# Side-chain substitutions in a minibinder against a DinB-like protein

The target was a DinB-like domain-containing protein from Actinomycetota: MTHEVIDAYKVSGDRFVSIARASSDADMAKVPAENEWNGAFIVHHMADFEIHFAHRILRLLTEENPEIAGYSEDPYPGNLNYAARDWKTSVQLIEATRKTITDVLSRVDEASLSRPGVHSERGAIKLQDIVKSAANHINAHADQLEAALNS

The starting design was a 64-residue minibinder: MSLSQFSSAREAYDYLGKLPPYKPLRALRRLRGQITPEQRAMFDELAERLRAKFPDNFDAHVYP

The site on the target combined a helical surface, including Asn136, His137, Ala140, His141 and Gln144, with loops bearing the acidic Glu36, Glu73, Asp74 and Glu121 and the basic Arg122. The binder faced it with helix 2, helix 4 and the adjoining loops.

All structures and binding outcomes described here were computed rather than measured. Each variant was built on and compared with the current lead, initially the starting design.

## 1. Arg30Phe + Asp56Ser + Tyr63His

Computed binding went down with this triple substitution. In helix 2, Arg30 had formed a salt bridge with target Asp74, whereas phenylalanine found no lasting partner. In the loops, Ser56 kept the backbone hydrogen bond to target Asn136, and His63 preserved the tyrosine's contacts while adding a hydrogen bond to target Glu121. The lost salt bridge was the likeliest cause, although it was not isolated.

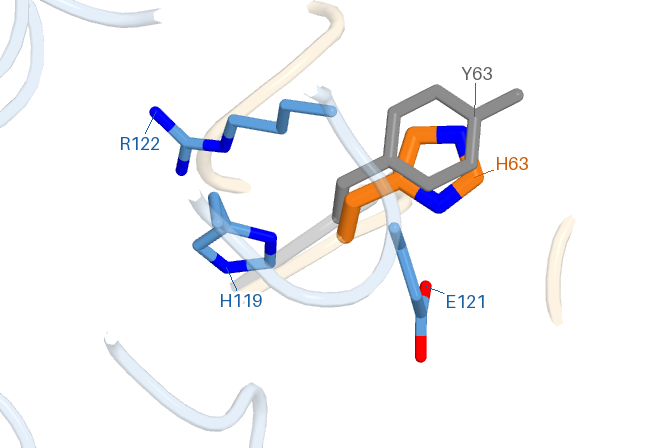
Tyr63His beside target His119, Glu121 and Arg122, with the old side chain in gray, the new one in orange and target residues in blue. Only one of the repeated predictions is pictured each time, with dashes for its possible hydrogen bonds; only those that persist from model to model count as bonds in the text.

## 2. Ser4Arg + Tyr22Phe + His61Leu

This combination was predicted to be deleterious. Loop position 4 stayed out of the interface. Tyr22 in helix 2 had rested against target Gln144, and phenylalanine also reached target Ala140 and His141. In helix 4, Leu61 lay against target His137 as histidine had. These contacts did not explain the decline.

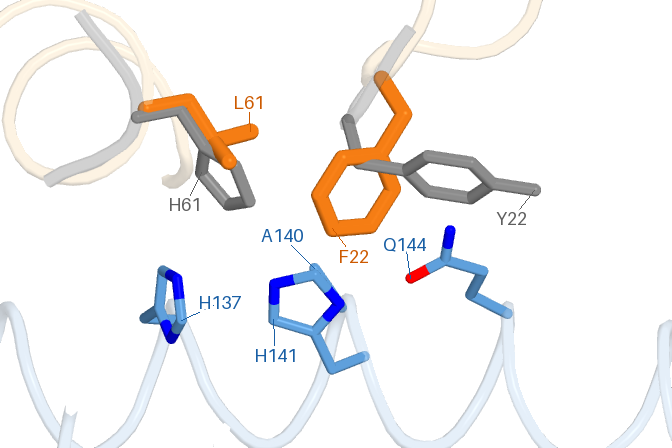
Tyr22Phe and His61Leu with target His137, Ala140, His141 and Gln144.

## 3. Arg29Phe + Asn57Gln + Asp59Leu

The variant was expected to be a much weaker binder, and it could not be placed reliably on the target. In the current lead, Arg29 grazed target Glu73 and Asp74, Asn57 lay against target Asn136, and Asp59 in helix 4 formed a salt bridge with target Arg122. Putting hydrophobic groups opposite charged partners plausibly contributed, but the effects could not be separated.

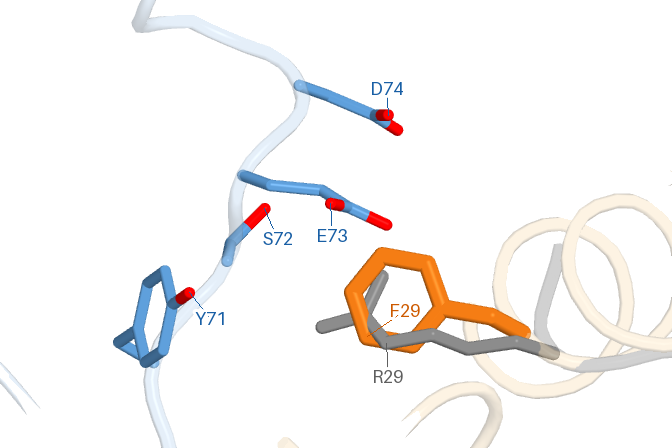
Arg29Phe near target Tyr71, Ser72, Glu73 and Asp74.

## 4. His61Phe

His61Phe raised computed binding sharply, and the variant became the current lead. Histidine at this helix 4 position had contacted only target His137, while phenylalanine also covered target Ala140 and His141. The larger, nonpolar ring probably fitted the surface formed by the alanine methyl group and the histidine rings, without burying polar atoms of its own.

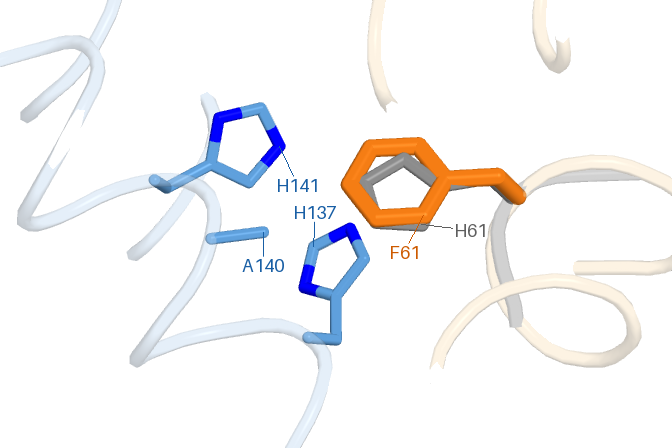
His61Phe with target His137, Ala140 and His141.

## 5. Arg10Glu + Leu19His + Pro64Ile

Together these substitutions were predicted to be beneficial, and all were carried forward. Positions 10 (helix 1) and 19 (a loop) made no persistent target contact before or after. The C-terminal Ile64 retained proline's backbone hydrogen bonds to target Arg56, Tyr71 and His119, and its packing against that tyrosine.

Elsewhere, binder Arg26 gained contact with target Glu73, and binder Ala60 with target Ser133 and Asn136. Binder Arg29 lost contacts with target Glu73 and Asp74, and binder Asp56 its packing against target Asn136. The interface may have settled more favorably, but no single substitution could be credited.

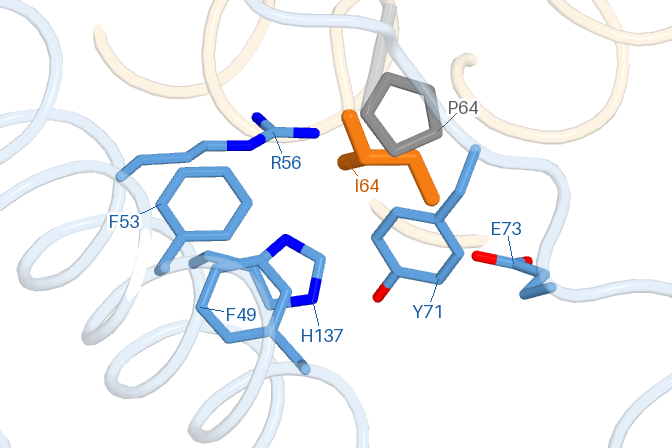
Pro64Ile among target Phe49, Phe53, Arg56 and Tyr71.

## 6. Ile35Val

Ile35Val was predicted to be neutral and was not retained. Neither side chain engaged the target from this loop, so shortening it by one carbon presumably mattered little.

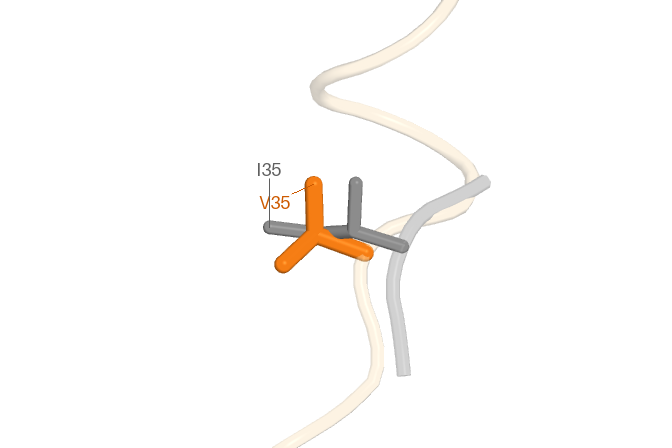
Ile35Val, with no target residue near enough to draw.

## 7. Gln34Glu

Computed binding stayed about level with Gln34Glu, and the current lead was kept. The substitution added a negative charge to helix 2, but neither the amide nor the carboxylate had a stable partner on the target.

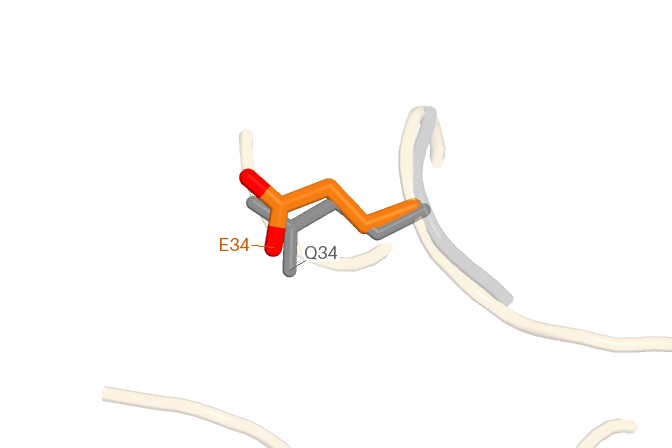
Gln34Glu, with no target residue in drawing range.

## 8. Tyr22Phe + Lys23Phe + Phe61Leu

This set was predicted to be strongly deleterious. Replacing Lys23 in helix 2 removed a salt bridge with target Glu36. Leu61 still met target His137 and Ala140 but no longer His141, which binder Phe22 now touched alongside target Gln144. Binder Arg26 also lost contact with target Trp37, and binder Ile64 its hydrogen bond to target His119. The missing charge pair and the smaller residue at 61 may both have contributed.

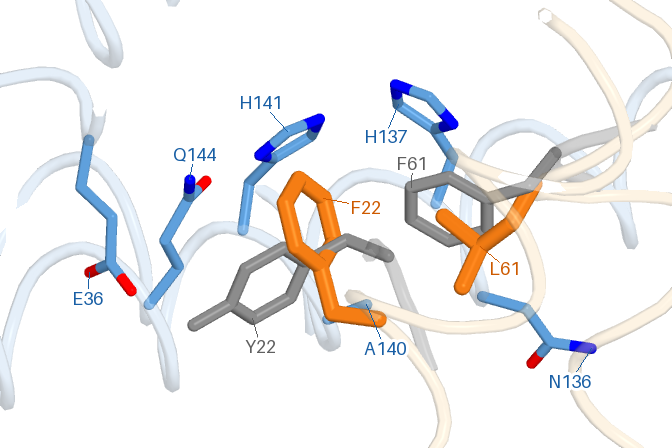
Phe61Leu and Tyr22Phe with target His137, Ala140, His141 and Gln144.

## 9. Arg32Val

Arg32Val was expected to give a weaker binder. Arginine had reached from helix 2 to form a salt bridge with target Glu121, which the short, uncharged valine only brushed. Binder Tyr63 gained a backbone hydrogen bond to target His119, but this apparently did not compensate.

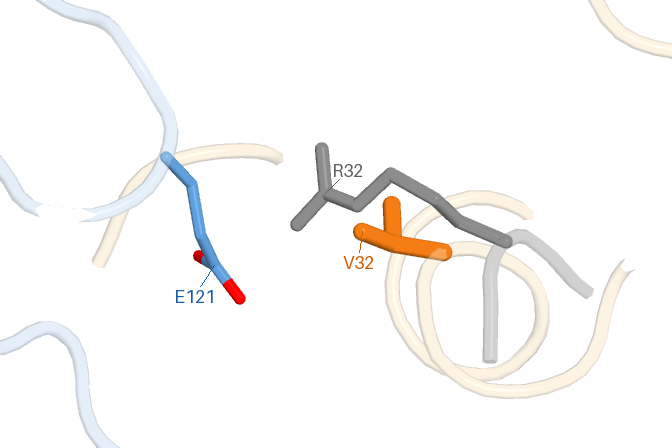
Arg32Val opposite target Glu121.

## 10. Asn57Val + Asp59Arg + Phe61Glu

Computed binding fell steeply with these helix 4 substitutions, and no dependable complex emerged. Asn57 had been marginal to the interface, but Asp59 had paired with target Arg122, and Phe61 had covered the patch around target Ala140. Charge repulsion at 59 and the cost of burying a carboxylate at 61 were both plausible causes.

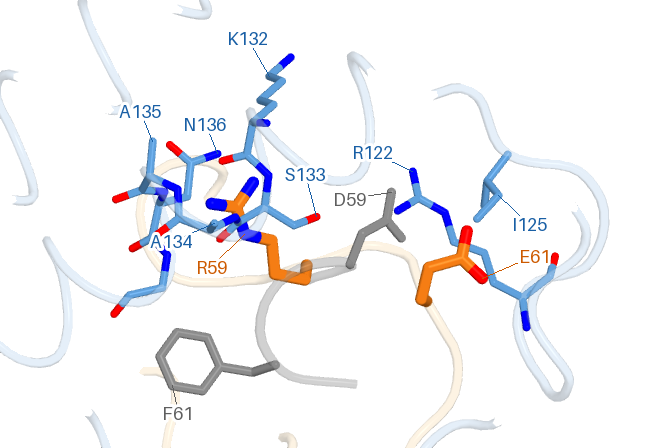
Phe61Glu and Asp59Arg laid onto the current lead's pose, near target Arg122, Ser133, Asn136 and His137.

## 11. Leu31Met

Leu31Met left computed binding essentially unchanged and was not adopted. It exchanged one hydrophobic side chain in helix 2 for a more flexible one, and neither held a contact with the target.

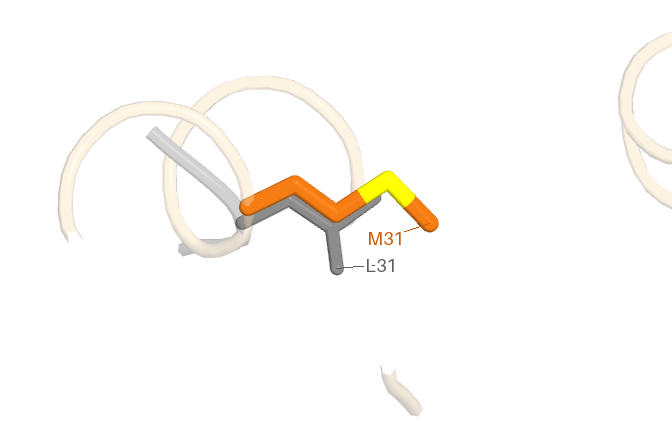
Leu31Met, with no target residue close enough to show.

## 12. Tyr63Phe

The predicted effect of Tyr63Phe was neutral, so tyrosine stayed. Both rings lay against target Glu121 and Arg122 from the binder's C-terminal loop, suggesting that the hydroxyl group added little.

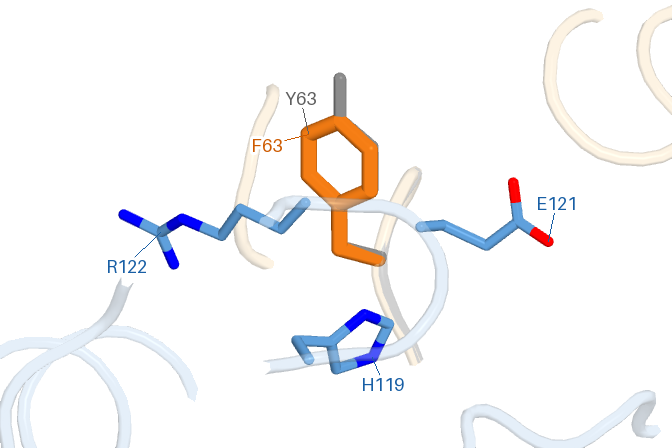
Tyr63Phe with target His119, Glu121 and Arg122.

## 13. Pro21Val + Asp59Gln + Tyr63His

A much weaker binder was expected from this combination, whose placement on the target was uncertain. Pro21 in helix 2 had only skimmed target Ala140, and histidine at 63 had preserved that position's contacts in variant 1. Suspicion therefore fell on Asp59Gln, since a neutral amide cannot form a salt bridge with target Arg122, although it was not tested alone.

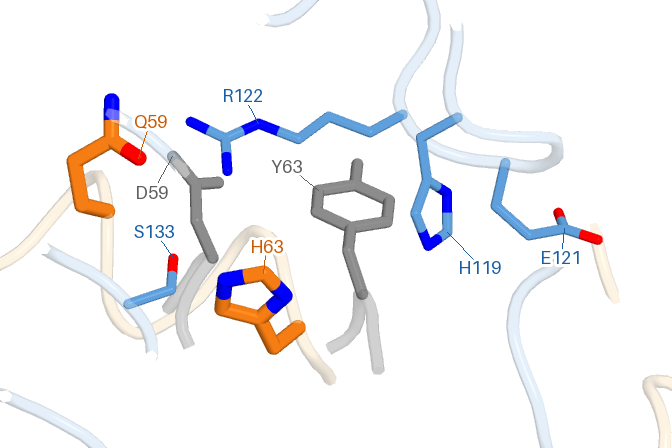
Tyr63His and Asp59Gln superimposed on the current lead's pose, with target His119, Glu121, Arg122 and Ser133.

## 14. Asp59Arg

On its own, Asp59Arg was predicted to be strongly deleterious, leaving no credible bound arrangement. It replaced the carboxylate paired with target Arg122 by a longer, positive side chain that probably repelled it. The result fitted variants 3, 10 and 13, each of which had removed this aspartate and lacked a reliable pose.

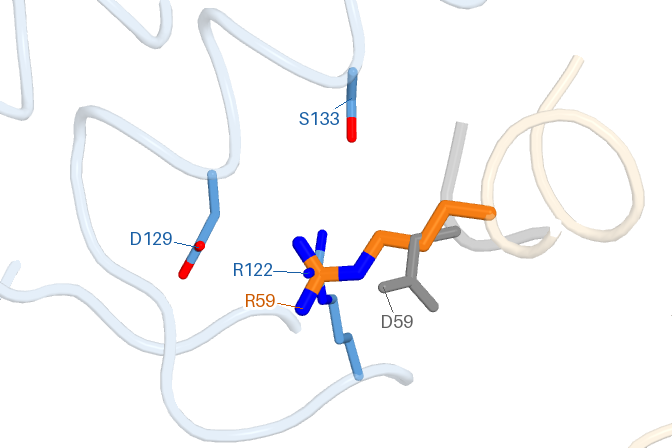
Asp59Arg laid onto the current lead's pose, beside target Arg122, Asp129 and Ser133.

## 15. Asn57Phe

Computed binding went down with Asn57Phe. Asparagine in helix 4 had scarcely reached target Asn136 and Ala140, whereas phenylalanine packed against both. The added contact did not account for the result; possibly a bulky hydrophobic ring suited this partly polar spot poorly.

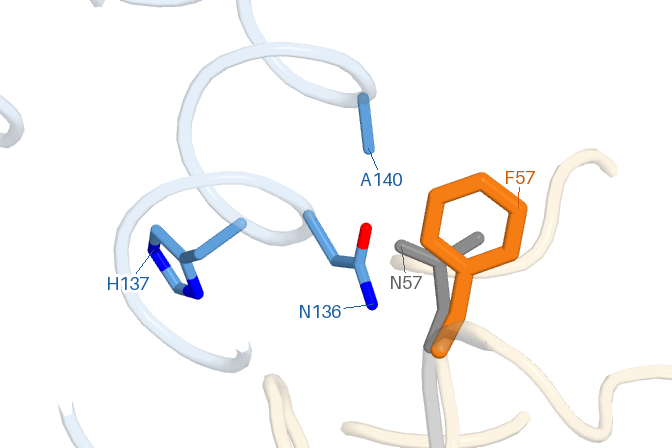
Asn57Phe with target Asn136, His137 and Ala140.

## 16. Leu16Phe + Asn57Thr + Phe61Leu

This variant was expected to bind more weakly. Position 16 in helix 1 remained outside the interface, and Thr57 was as peripheral as asparagine had been. Leu61 again kept target His137 and Ala140 but lost His141. Reduced coverage of that patch was the most evident explanation, though the other substitutions could not be excluded.

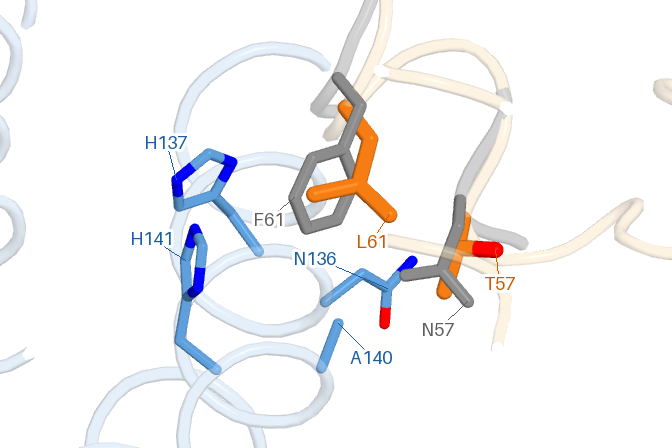
Phe61Leu and Asn57Thr with target Asn136, His137, Ala140 and His141.

## 17. Pro24Ala + Leu31Met + Gln34Glu

Computed binding went up, and the variant became the current lead with all three substitutions. None of these helix 2 positions held a target contact before or after, so the contacts offered no explanation. Leu31Met and Gln34Glu had each been neutral alone, which pointed to Pro24Ala or to a combined effect. Alanine restores the backbone amide hydrogen that proline lacks, and may have steadied the helix.

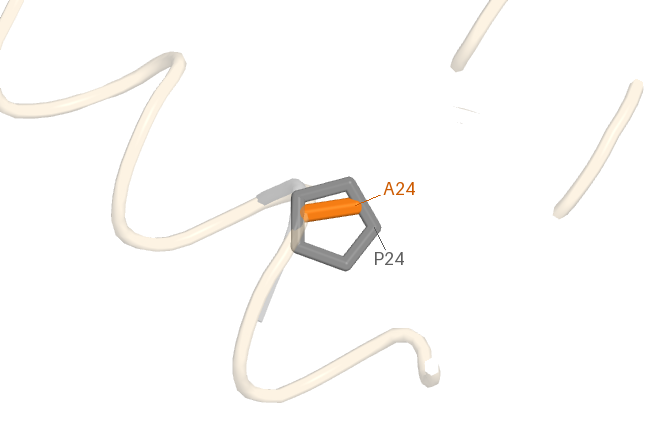
Pro24Ala, with no target residue near enough to appear.

## 18. Tyr22Lys + Arg32His + Ala60Asp

These substitutions were predicted to be highly deleterious, and the binder shifted on the target. Lys22 traded packing against target Gln144 for a salt bridge with target Asp143, while His32 touched target Glu121 without arginine's salt bridge. In helix 4, Ala60 had nestled against target Ser133, Asn136 and His137. Aspartate added hydrogen bonds to the first two and a salt bridge with target Arg122, but no longer packed against the histidine.

Binder Lys23 and Arg26 lost their salt bridges with target Glu36 and Glu73. Binder Ile64 gained contact with target Phe53, and binder Glu34 approached the like-charged target Asp74. The new interactions apparently could not offset the disruption along helix 2.

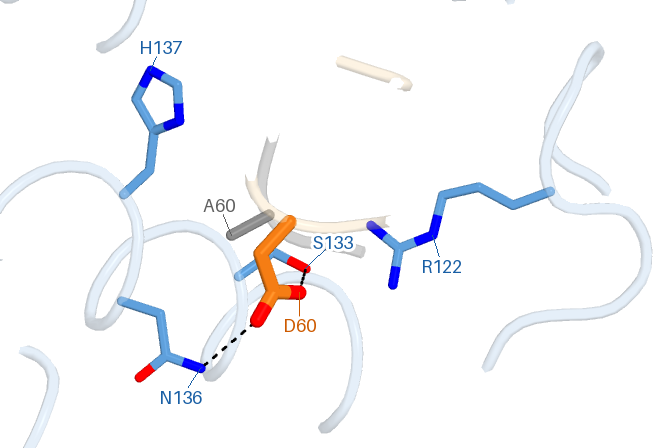
Ala60Asp with target Arg122, Ser133, Asn136 and His137.

## 19. Lys23His + Arg26Leu + Asn57Leu

Computed binding dropped markedly with this set. His23 made a hydrogen bond to target Glu36 in place of a salt bridge. Arg26 had lain against target Trp37 and paired with target Glu73, both of which leucine only grazed. Leu57 packed against target Asn136 and binder Arg29 gained contact with target Glu73, but binder Ile64 lost its backbone hydrogen bonds to target Tyr71 and His119. Loss of positive charge opposite the acidic loops was a likely contributor.

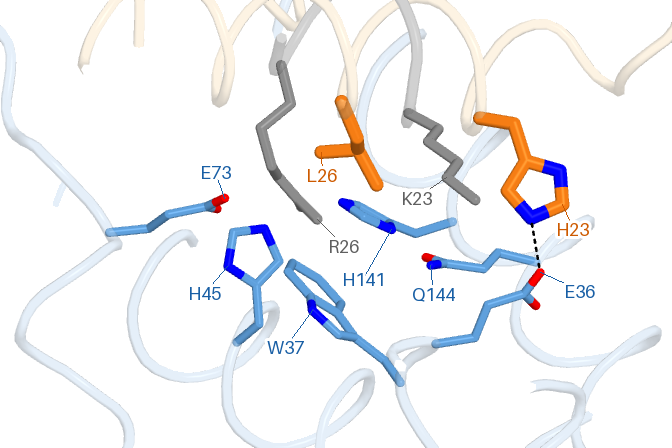
Arg26Leu and Lys23His near target Glu36, Trp37 and Glu73.

## The final design and what the target favors

The best design overall was variant 17: MSLSQFSSAEEAYDYLGKHPPYKALRALRRMRGEITPEQRAMFDELAERLRAKFPDNFDAFVYI

It carried Arg10Glu + Leu19His + Pro24Ala + Leu31Met + Gln34Glu + His61Phe + Pro64Ile. Its interface was modelled with confidence, and it was expected to be a far stronger binder than the starting design.

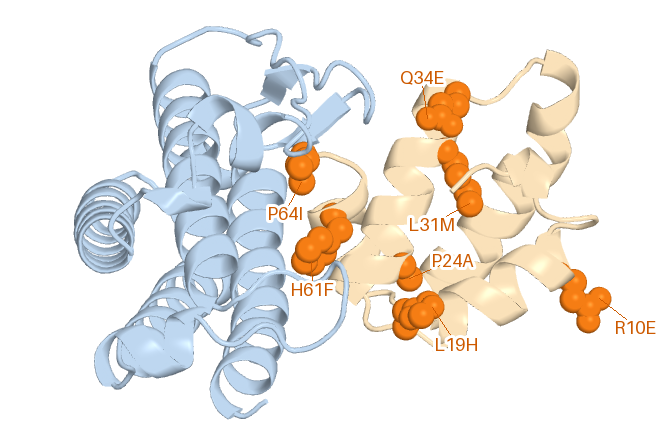
The final complex, with the target in pale blue, the binder in pale orange and side chains that differ from the start as orange spheres.

In helix 4, the predictions favored aspartate at 59, paired with target Arg122, and phenylalanine at 61, spanning target His137, Ala140 and His141. Between them, a small alanine fitted closely against the target helix, although it was replaced only in combination.

Along helix 2, they favored long, basic side chains opposite the target's acidic loops: Lys23 for target Glu36, Arg26 and Arg29 for target Glu73, Arg30 for target Asp74, and Arg32 for target Glu121. Of these, only Arg32 was tested alone. The interface also included Tyr22 against target Gln144, an aromatic ring at 63, where tyrosine and phenylalanine served about equally, and backbone hydrogen bonds from binder positions 56 and 64.

The predictions argued against removing or reversing the charge at 59, neutralizing the basic face of helix 2, placing a smaller or charged residue at 61, and adding a bulky ring at 57. Extra contacts alone did not reliably raise computed binding, and every variant that replaced a firmly salt-bridged residue was predicted to be weaker.